# Substitutions in an antibody Fv modelled against a Campylobacter XRE family regulator

The target, an XRE family transcriptional regulator from Campylobacter (possibly a single domain of it): MQSFKWQISKRLKQAMRERDIDNLTLVRRTDELYSRSHPGHDEDMRAEVYTVLDEYAPNVDIEIFDLVCKILDVKIELGKDA

The starting Fv: VH: EVQLVESGGGLVQPGGSLRLSCAASGYTSSKDSFHWVRQAPGKGLEWIGGIQLSDGQTIFSPKFKGRFTISADTSKNTAYLQMNSLRAEDTAVYYCARERGTPILQYWGQGTLVTVSS VL: DIQMTQSPSSLSASVGDRVTITCRASSSRLPGSVHWYQQKPGKAPKLLIYSAHYLRSGVPSRFSGSRSGTDFTLTISSLQPEDFATYYCQQYSSYLTFGQGTKVEIK

Here is the predicted structure of the unmutated complex.
Amino acid sequence: MQSFKWQISKRLKQAMRERDIDNLTLVRRTDELYSRSHPGHDEDMRAEVYTVLDEYAPNVDIEIFDLVCKILDVKIELGKDA
Amino acid sequence: EVQLVESGGGLVQPGGSLRLSCAASGYTSSKDSFHWVRQAPGKGLEWIGGIQLSDGQTIFSPKFKGRFTISADTSKNTAYLQMNSLRAEDTAVYYCARERGTPILQYWGQGTLVTVSS
Amino acid sequence: DIQMTQSPSSLSASVGDRVTITCRASSSRLPGSVHWYQQKPGKAPKLLIYSAHYLRSGVPSRFSGSRSGTDFTLTISSLQPEDFATYYCQQYSSYLTFGQGTKVEIK
Repeated sequence: MQSFKWQISKRLKQAMRERDIDNLTLVRRTDELYSRSHPGHDEDMRAEVYTVLDEYAPNVDIEIFDLVCKILDVKIELGKDA
Repeated sequence: EVQLVESGGGLVQPGGSLRLSCAASGYTSSKDSFHWVRQAPGKGLEWIGGIQLSDGQTIFSPKFKGRFTISADTSKNTAYLQMNSLRAEDTAVYYCARERGTPILQYWGQGTLVTVSS
Repeated sequence: DIQMTQSPSSLSASVGDRVTITCRASSSRLPGSVHWYQQKPGKAPKLLIYSAHYLRSGVPSRFSGSRSGTDFTLTISSLQPEDFATYYCQQYSSYLTFGQGTKVEIK
């Protein structure tokens, strides 16, 4: 069984294929959204986006993760209390 | 782009202490961490430890626990490495590096030389 | 704690050669991912590749990285004069660990 990170990264890449969004387009859209809430930020977040997409990278910026999910229209739902 | 400048290096006798500074300029975020990495002459890179700015938590390589401490002053965008009980084997170039919430050392200073010699 | 063993420790190559550098994680635990740095004499390291295979912006396409299990590989498809440097891999698990380095020299 693959880790949760592995599974979600695969799902995000599948969402990219479904929407015909390549890596650089995803980075550009993420940067646009990130800059709105981080005035003065002037560098791209390519490394952080690619870390979200990397099945084997367990350490992610949770804010960047959330933006990627929003851009790709991938909803992560928490179940009701067990 | 974030730029890092180390200072405070120099010649010190065995048993002495030295405090290094790493001043960052450019955009910063509380998600960032500072890291200290050293390199003895002709040797490889050796991670000392780091400090996460969001909560001030430090982590050290087990090798360096007890003699070195790391701190930061977020108002000055500066990290510090306090080195005590210095020995000849601590002679190295000391680099400061910074990451943005993932442990990818994207920004490096040019280093400051520490020489421990009698 | 995860140890990273780089091989070879040094190599001599000619301009135009294909160069391969390997970084192996200890078998006691698998690392998450590995990053590669280039360092020229008297200079700070520079991030070259992150998350095993993504090039940092501005890094030439002759550089590539790959992963197979606990083995991580940096490849230079056609060595250029500016590529003579020392290369380090880096992992992060409980601690941040560098490989011992691989010095690439002109033959």

The site covered the target's H38–D44 loop, the following helix and the D54–D61 loop, with Y34 alongside. Much of this surface is acidic. The heavy chain faced the first loop, E48 and N59–D61, while the light chain lay along the helix and reached D54–A57.

Every structure and outcome here came from computation and remains an unverified prediction. Numbering is sequential along each chain, and "the parent sequence" means the best design going into a trial.

## Trial 1: heavy T28I, S29Y and K31N

With heavy T28I, S29Y and K31N, the Fv was expected to bind more tightly, and all three were carried forward. In CDR-H1, heavy S29 had made no lasting contact, whereas the tyrosine lay against target Y34, H41 and M45 and hydrogen-bonded to D42. Heavy N31 traded the lysine's salt bridges to target D61 and E63, and its hydrogen bond to Y34, for a hydrogen bond to D61. Position 28 stayed out of contact. The tyrosine was a plausible contributor, but this trial could not separate the three.

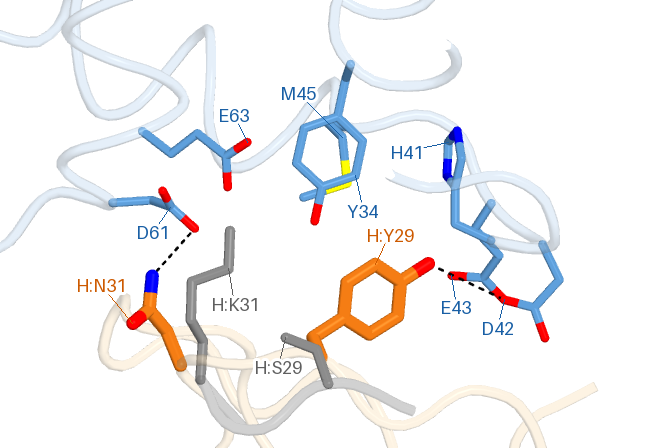
Heavy S29Y and K31N near target Y34, H41, D42, M45, D61 and E63, with old side chains gray, new ones orange and target residues blue. In every panel, a dashed line is a polar contact in that particular model; the description keeps to bonds found in a majority of the models.

## Trial 2: heavy Q106R

The short version for heavy Q106R: likely much worse binding, so it was dropped. Heavy Q106, in CDR-H3, had hydrogen-bonded to target E48, and the arginine variant could not be placed reliably. Arginine might seem a natural partner for glutamate, but heavy R100 already paired with E48, and another long cation may have crowded it.

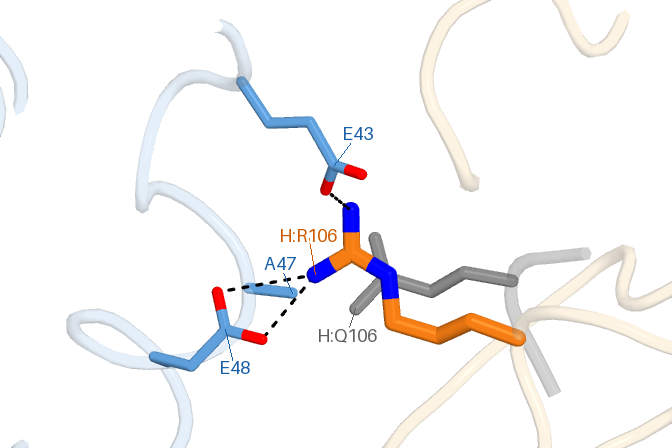
Heavy Q106R with target E43, A47 and E48.

## Trial 3: heavy L105F

For heavy L105F, the predicted verdict was beneficial, and it joined the parent sequence. Neither side chain at this CDR-H3 position held a contact with the target, and a hydrogen bond from heavy Y27 to target H38 disappeared. The contacts did not explain the gain, though the ring may have supported the loop from within.

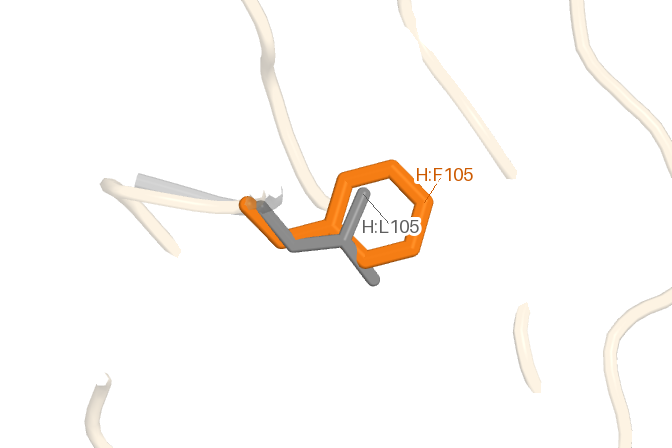
Heavy L105F, with no target residue near enough to draw.

## Trial 4: heavy Y29L, S30H and T102Y

The heavy Y29L, S30H and T102Y variant was built from the parent sequence and predicted to be by far the weaker binder. It had no dependable pose and was discarded. Heavy Y29 had supplied ring contacts and hydrogen bonds to the backbone of target D42 and E43, and leucine has neither ring nor hydroxyl. Heavy S30 had only grazed the target, while heavy T102 had sat against target E48 and T51, where tyrosine may have been too large. No single substitution could be blamed.

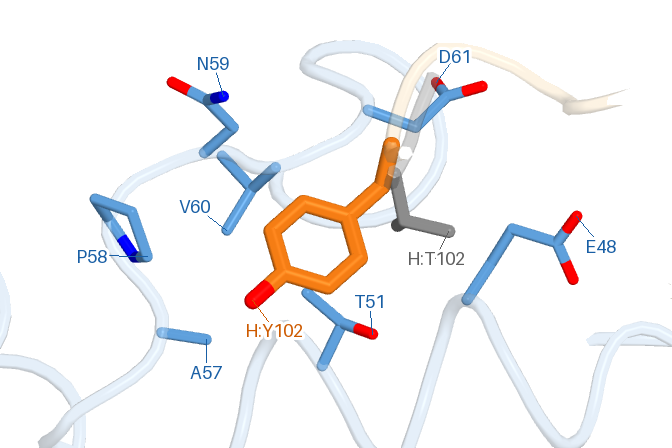
Heavy T102Y with target E48, T51 and A57–D61.

## Trial 5: heavy Y29S

So, heavy Y29S versus the parent sequence: the variant was predicted to bind more weakly, and tyrosine stayed. Serine only brushed target Y34 and H38, giving up the contacts with H41, E43 and M45 and the backbone hydrogen bonds. This reversion isolated position 29, and suggested that a hydroxyl needed the ring's reach and surface to be useful here.

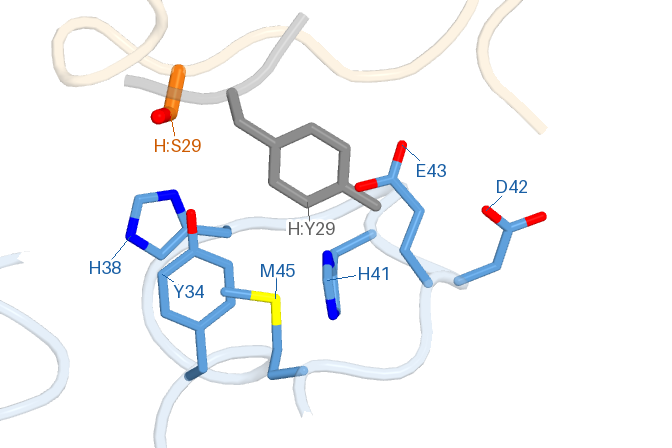
Heavy Y29S with target Y34, H38, H41–E43 and M45.

## Trial 6: heavy R98Q

With heavy R98Q, the Fv was expected to bind far less tightly, and the substitution was rejected. Heavy R98, at the base of CDR-H3, had formed a salt bridge with target E43. Glutamine is shorter and neutral, and the model found no convincing complex, suggesting that this charge pair helped anchor the Fv.

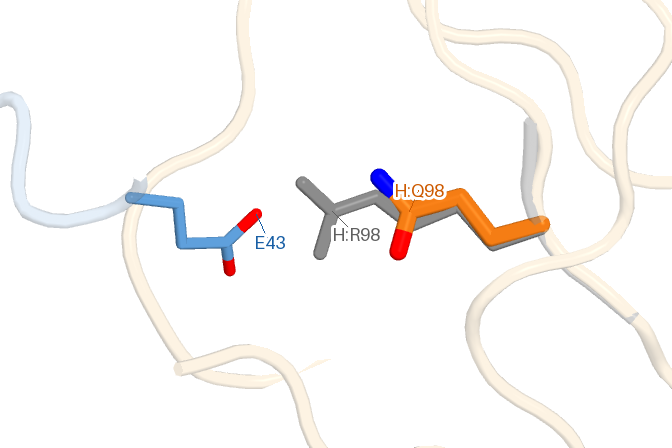
Heavy R98Q near target E43, with the variant laid onto the parent sequence's pose.

## Trial 7: light L30V

The short version for light L30V: likely worse binding, so leucine remained. It had only skimmed target Y56, and the shorter valine lost even that. The hydrogen bond from light S33 to target D54 also went, and heavy T102 shifted from target E48 to V60. The leucine may have mattered mainly for the shape of CDR-L1.

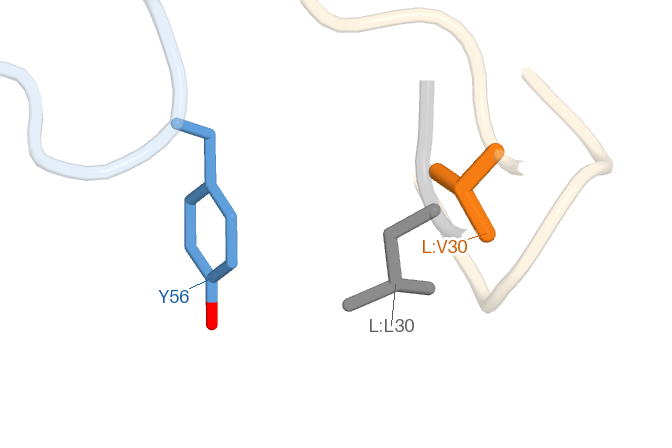
Light L30V beside target Y56.

## Trial 8: heavy G101F

For heavy G101F, the computed verdict was strongly detrimental, and glycine was kept. Phenylalanine pressed against target N59, V60 and D61, which glycine had scarcely reached. However, heavy Q106 lost its hydrogen bond to target E48, and heavy Y107 lost its bond to E43. The added bulk, or the loss of glycine's flexibility, probably disturbed CDR-H3.

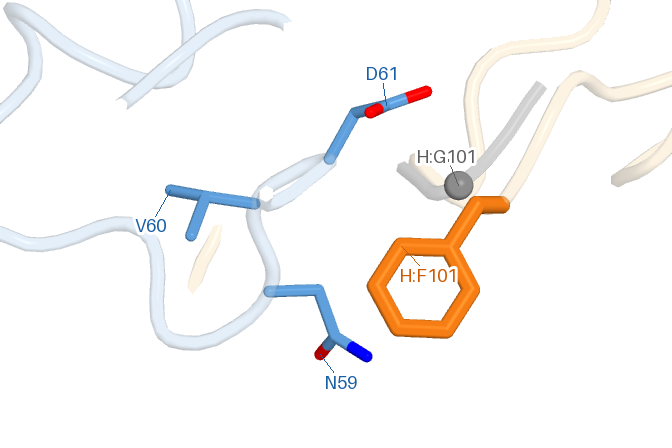
Heavy G101F with target N59, V60 and D61.

## Trial 9: heavy D32I and light L96I

Built from the parent sequence, the heavy D32I and light L96I variant was the stronger predicted binder, and both substitutions were adopted. Neither position, in CDR-H1 and CDR-L3 respectively, engaged the target before or after. Heavy V2 gained contact with target E43, while heavy Y29 and R100 lost touch with target M45. These shifts offered no clear explanation. Removing a negative charge near an acidic target may have helped, but that was not tested alone.

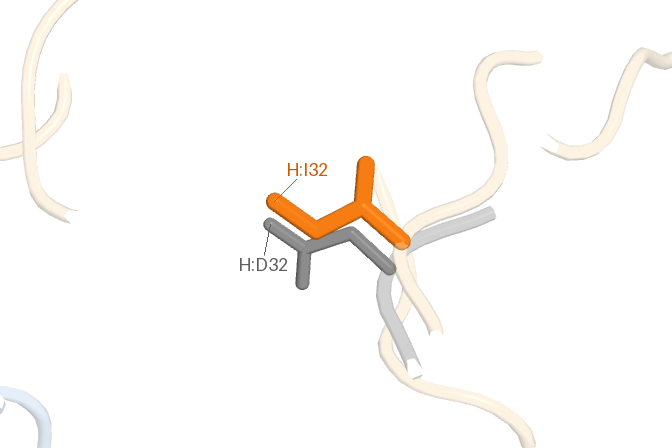
Heavy D32I, with no target residue close enough to show.

## Trial 10: light S51N

So, light S51N versus the parent sequence: the variant was modelled as binding more tightly, and it took over as parent. In CDR-L2, serine had fallen just short of target T51 and D54. Asparagine hydrogen-bonded to T51 and rested against D54, and heavy R100 regained contact with target M45. The slightly longer polar side chain apparently closed a gap.

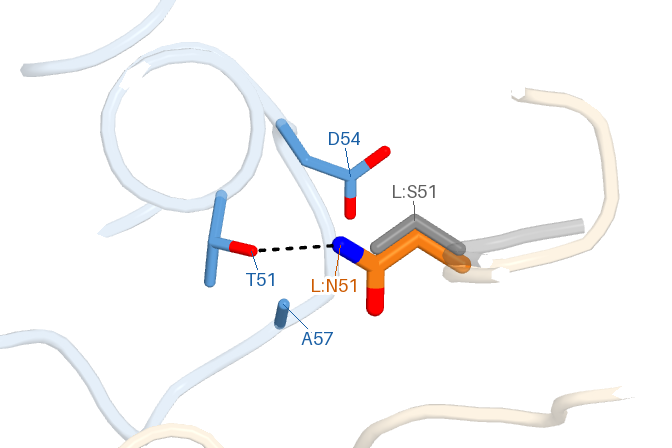
Light S51N with target T51, D54 and A57.

## Trial 11: heavy Y29A, light Y50K and light S57I

With heavy Y29A, light Y50K and light S57I, the Fv was expected to bind much less tightly, and none was kept. No credible pose emerged. Two contacting rings had gone at once: heavy Y29 from target Y34, H41 and E43, and the framework residue light Y50 from target A47 and Y50. Light S57 had been only marginally involved, near target D44 and R46. Losing heavy Y29 had already proved costly in the model, but the light-chain share was unknown.

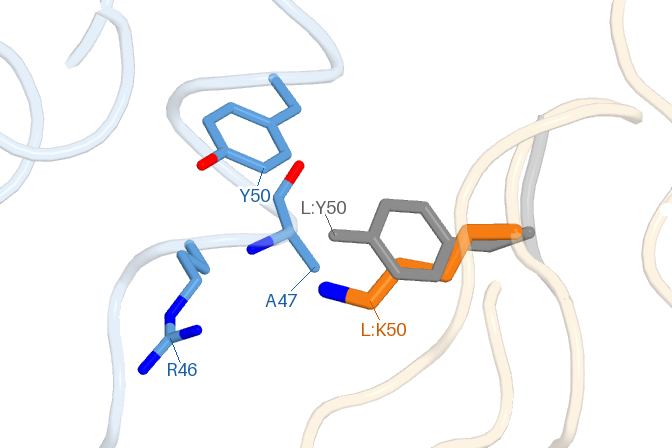
Light Y50K near target R46, A47 and Y50, with the variant superposed on the parent sequence's pose.

## Trial 12: heavy Y27F, heavy T102R and light G32S

The short version for heavy Y27F, heavy T102R and light G32S: likely far worse binding, so the set was dropped. Locally, each looked reasonable. Heavy F27 kept the contacts with target H38, G40 and H41, light S32 met target P58, and heavy R102 gained a salt bridge to target E48. But heavy R100 lost its links to target E43 and the D44 backbone, and heavy Y29 lost its bond to the D42 backbone. The new arginine may have displaced R100, although it was not isolated.

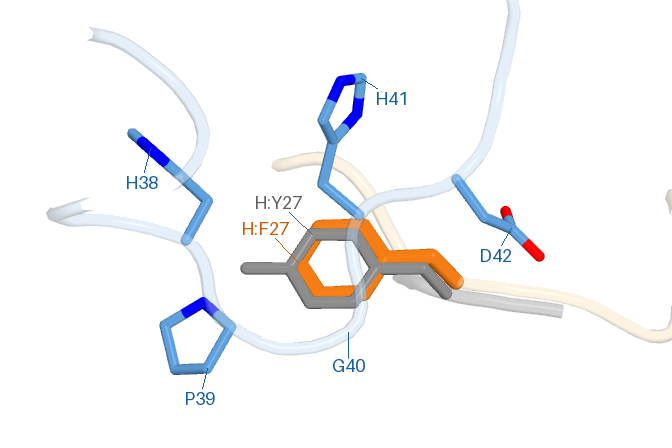
Heavy Y27F with target H38–D42.

## Trial 13: heavy Y27G, light S57F and light Y92F

For heavy Y27G, light S57F and light Y92F, the predicted verdict was detrimental, and the parent sequence stood. Glycine gave up the ring's contacts with target H38, G40 and H41. Heavy Y29 shifted from H41 toward H38 and lost its hydrogen bonds to the target backbone. Light F57 gained contact with target R46, and light F92 met target N59 as the tyrosine had. The loosened grip of CDR-H1 was a plausible cause.

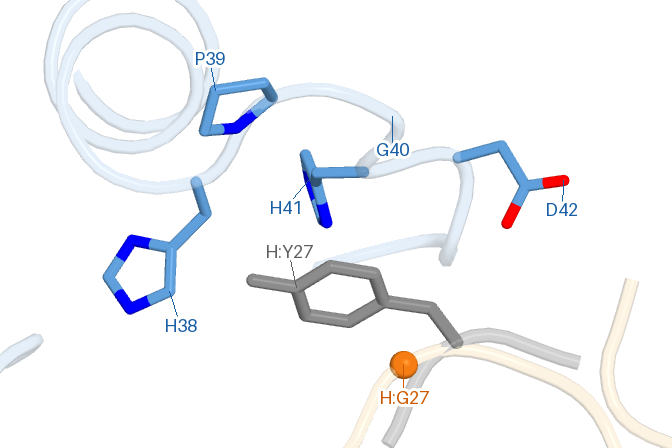
Heavy Y27G with target H38–D42.

## Trial 14: light P31N and N51S

The light P31N and N51S variant, built from the parent sequence, was the weaker predicted binder and was set aside. Light N31 only just reached target P58, where proline had made no regular contact. Serine at light 51 lost the hydrogen bond to target T51, and light R67 came off target Y56. Since the reversion undid the gain of trial 10, it was the likelier cause.

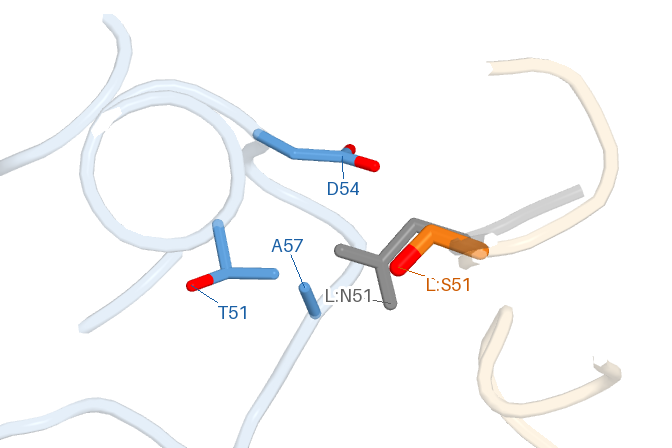
Light N51S with target T51, D54 and A57.

## Trial 15: heavy Y27A and light Y54K

So, heavy Y27A and light Y54K versus the parent sequence: the variant was predicted to bind far more weakly and was not kept. Its position on the target was uncertain. Heavy Y27 had covered target H38, G40 and H41, and light Y54, in CDR-L2, had leaned on target Y50. Neither replacement offers a flat aromatic face, which may explain the result, though their shares could not be separated.

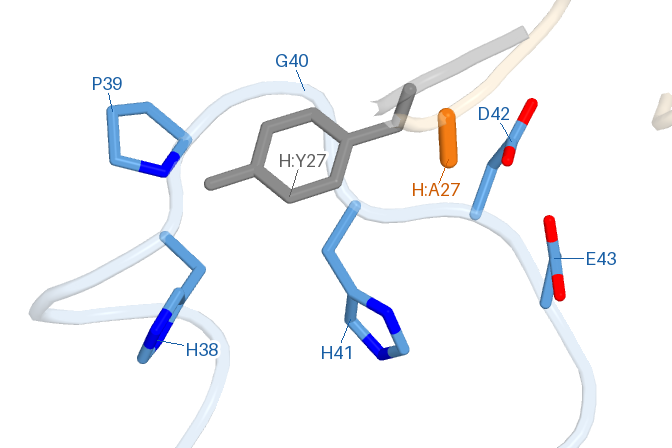
Heavy Y27A near target H38–E43, with the variant overlaid on the parent sequence's pose.

## Trial 16: light P31N and Y95G

With light P31N and Y95G, the Fv was expected to bind about as tightly as before, so the parent sequence was retained. Light N31 again grazed target P58, and position 95 in CDR-L3 stayed clear of the target. Light Y54 gained contact with target D54, and light S57 hydrogen-bonded to target R46, without evident benefit. Tolerance of P31N here further implicated N51S in trial 14.

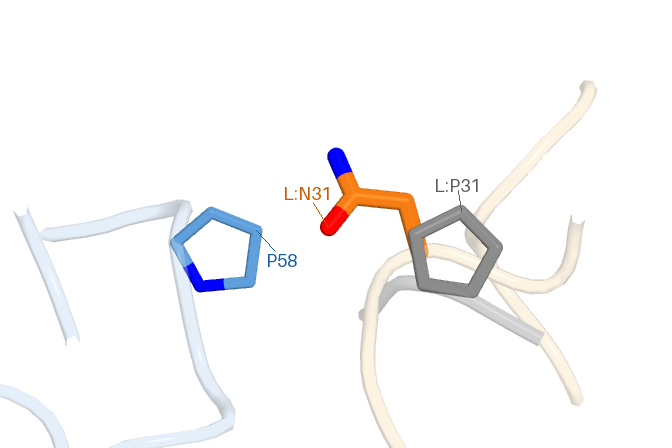
Light P31N beside target P58.

## The final design and what the target wants

The best design came from trial 10 and carried heavy T28I, S29Y, K31N, D32I and L105F, plus light S51N and L96I. Its predicted binding was far better than the start's, with moderate confidence in the modelled interface.

The final sequence: VH: EVQLVESGGGLVQPGGSLRLSCAASGYIYSNISFHWVRQAPGKGLEWIGGIQLSDGQTIFSPKFKGRFTISADTSKNTAYLQMNSLRAEDTAVYYCARERGTPIFQYWGQGTLVTVSS VL: DIQMTQSPSSLSASVGDRVTITCRASSSRLPGSVHWYQQKPGKAPKLLIYNAHYLRSGVPSRFSGSRSGTDFTLTISSLQPEDFATYYCQQYSSYITFGQGTKVEIK

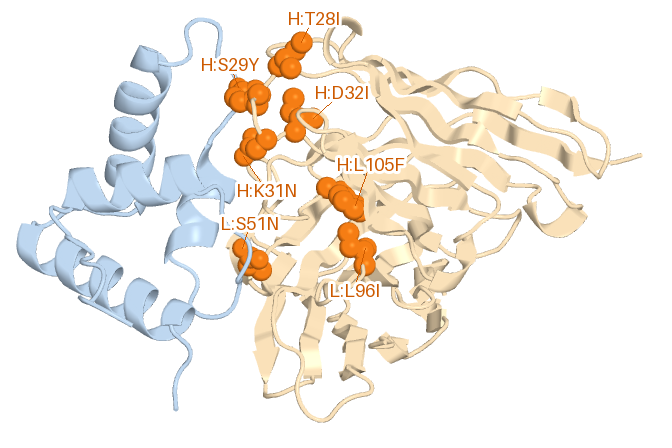
The final complex, with the target pale blue, the Fv pale orange and side chains that differ from the start shown as orange spheres.

The predictions favored tyrosine at heavy 29, with its ring against target Y34 and H41 and hydrogen bonds to the D42–E43 backbone. The acidic center suited arginine at heavy 98 for target E43, with heavy R100 spanning E43 and E48, and a neutral glutamine at heavy 106 for E48. Along the helix, asparagine at light 51 was preferred to serine for reaching target T51.

Tyrosines at heavy 27, light 50 and light 54 covered the target's histidine loop and its Y50, and looked worth keeping, although they were only ever replaced in combinations. Phenylalanine at heavy 105 and leucine at light 30 were favored despite little or no direct contact.

The model argued against shrinking heavy Y29, neutralizing heavy R98, putting bulk at heavy G101 and adding arginine at heavy 106. Both variants that enlarged heavy T102 also fared poorly, though with other substitutions present. Even on this acidic surface, extra positive charge was no guarantee of better predicted binding, and new contacts did not make up for disrupting the hydrogen bonds and salt bridges around target E43 and E48.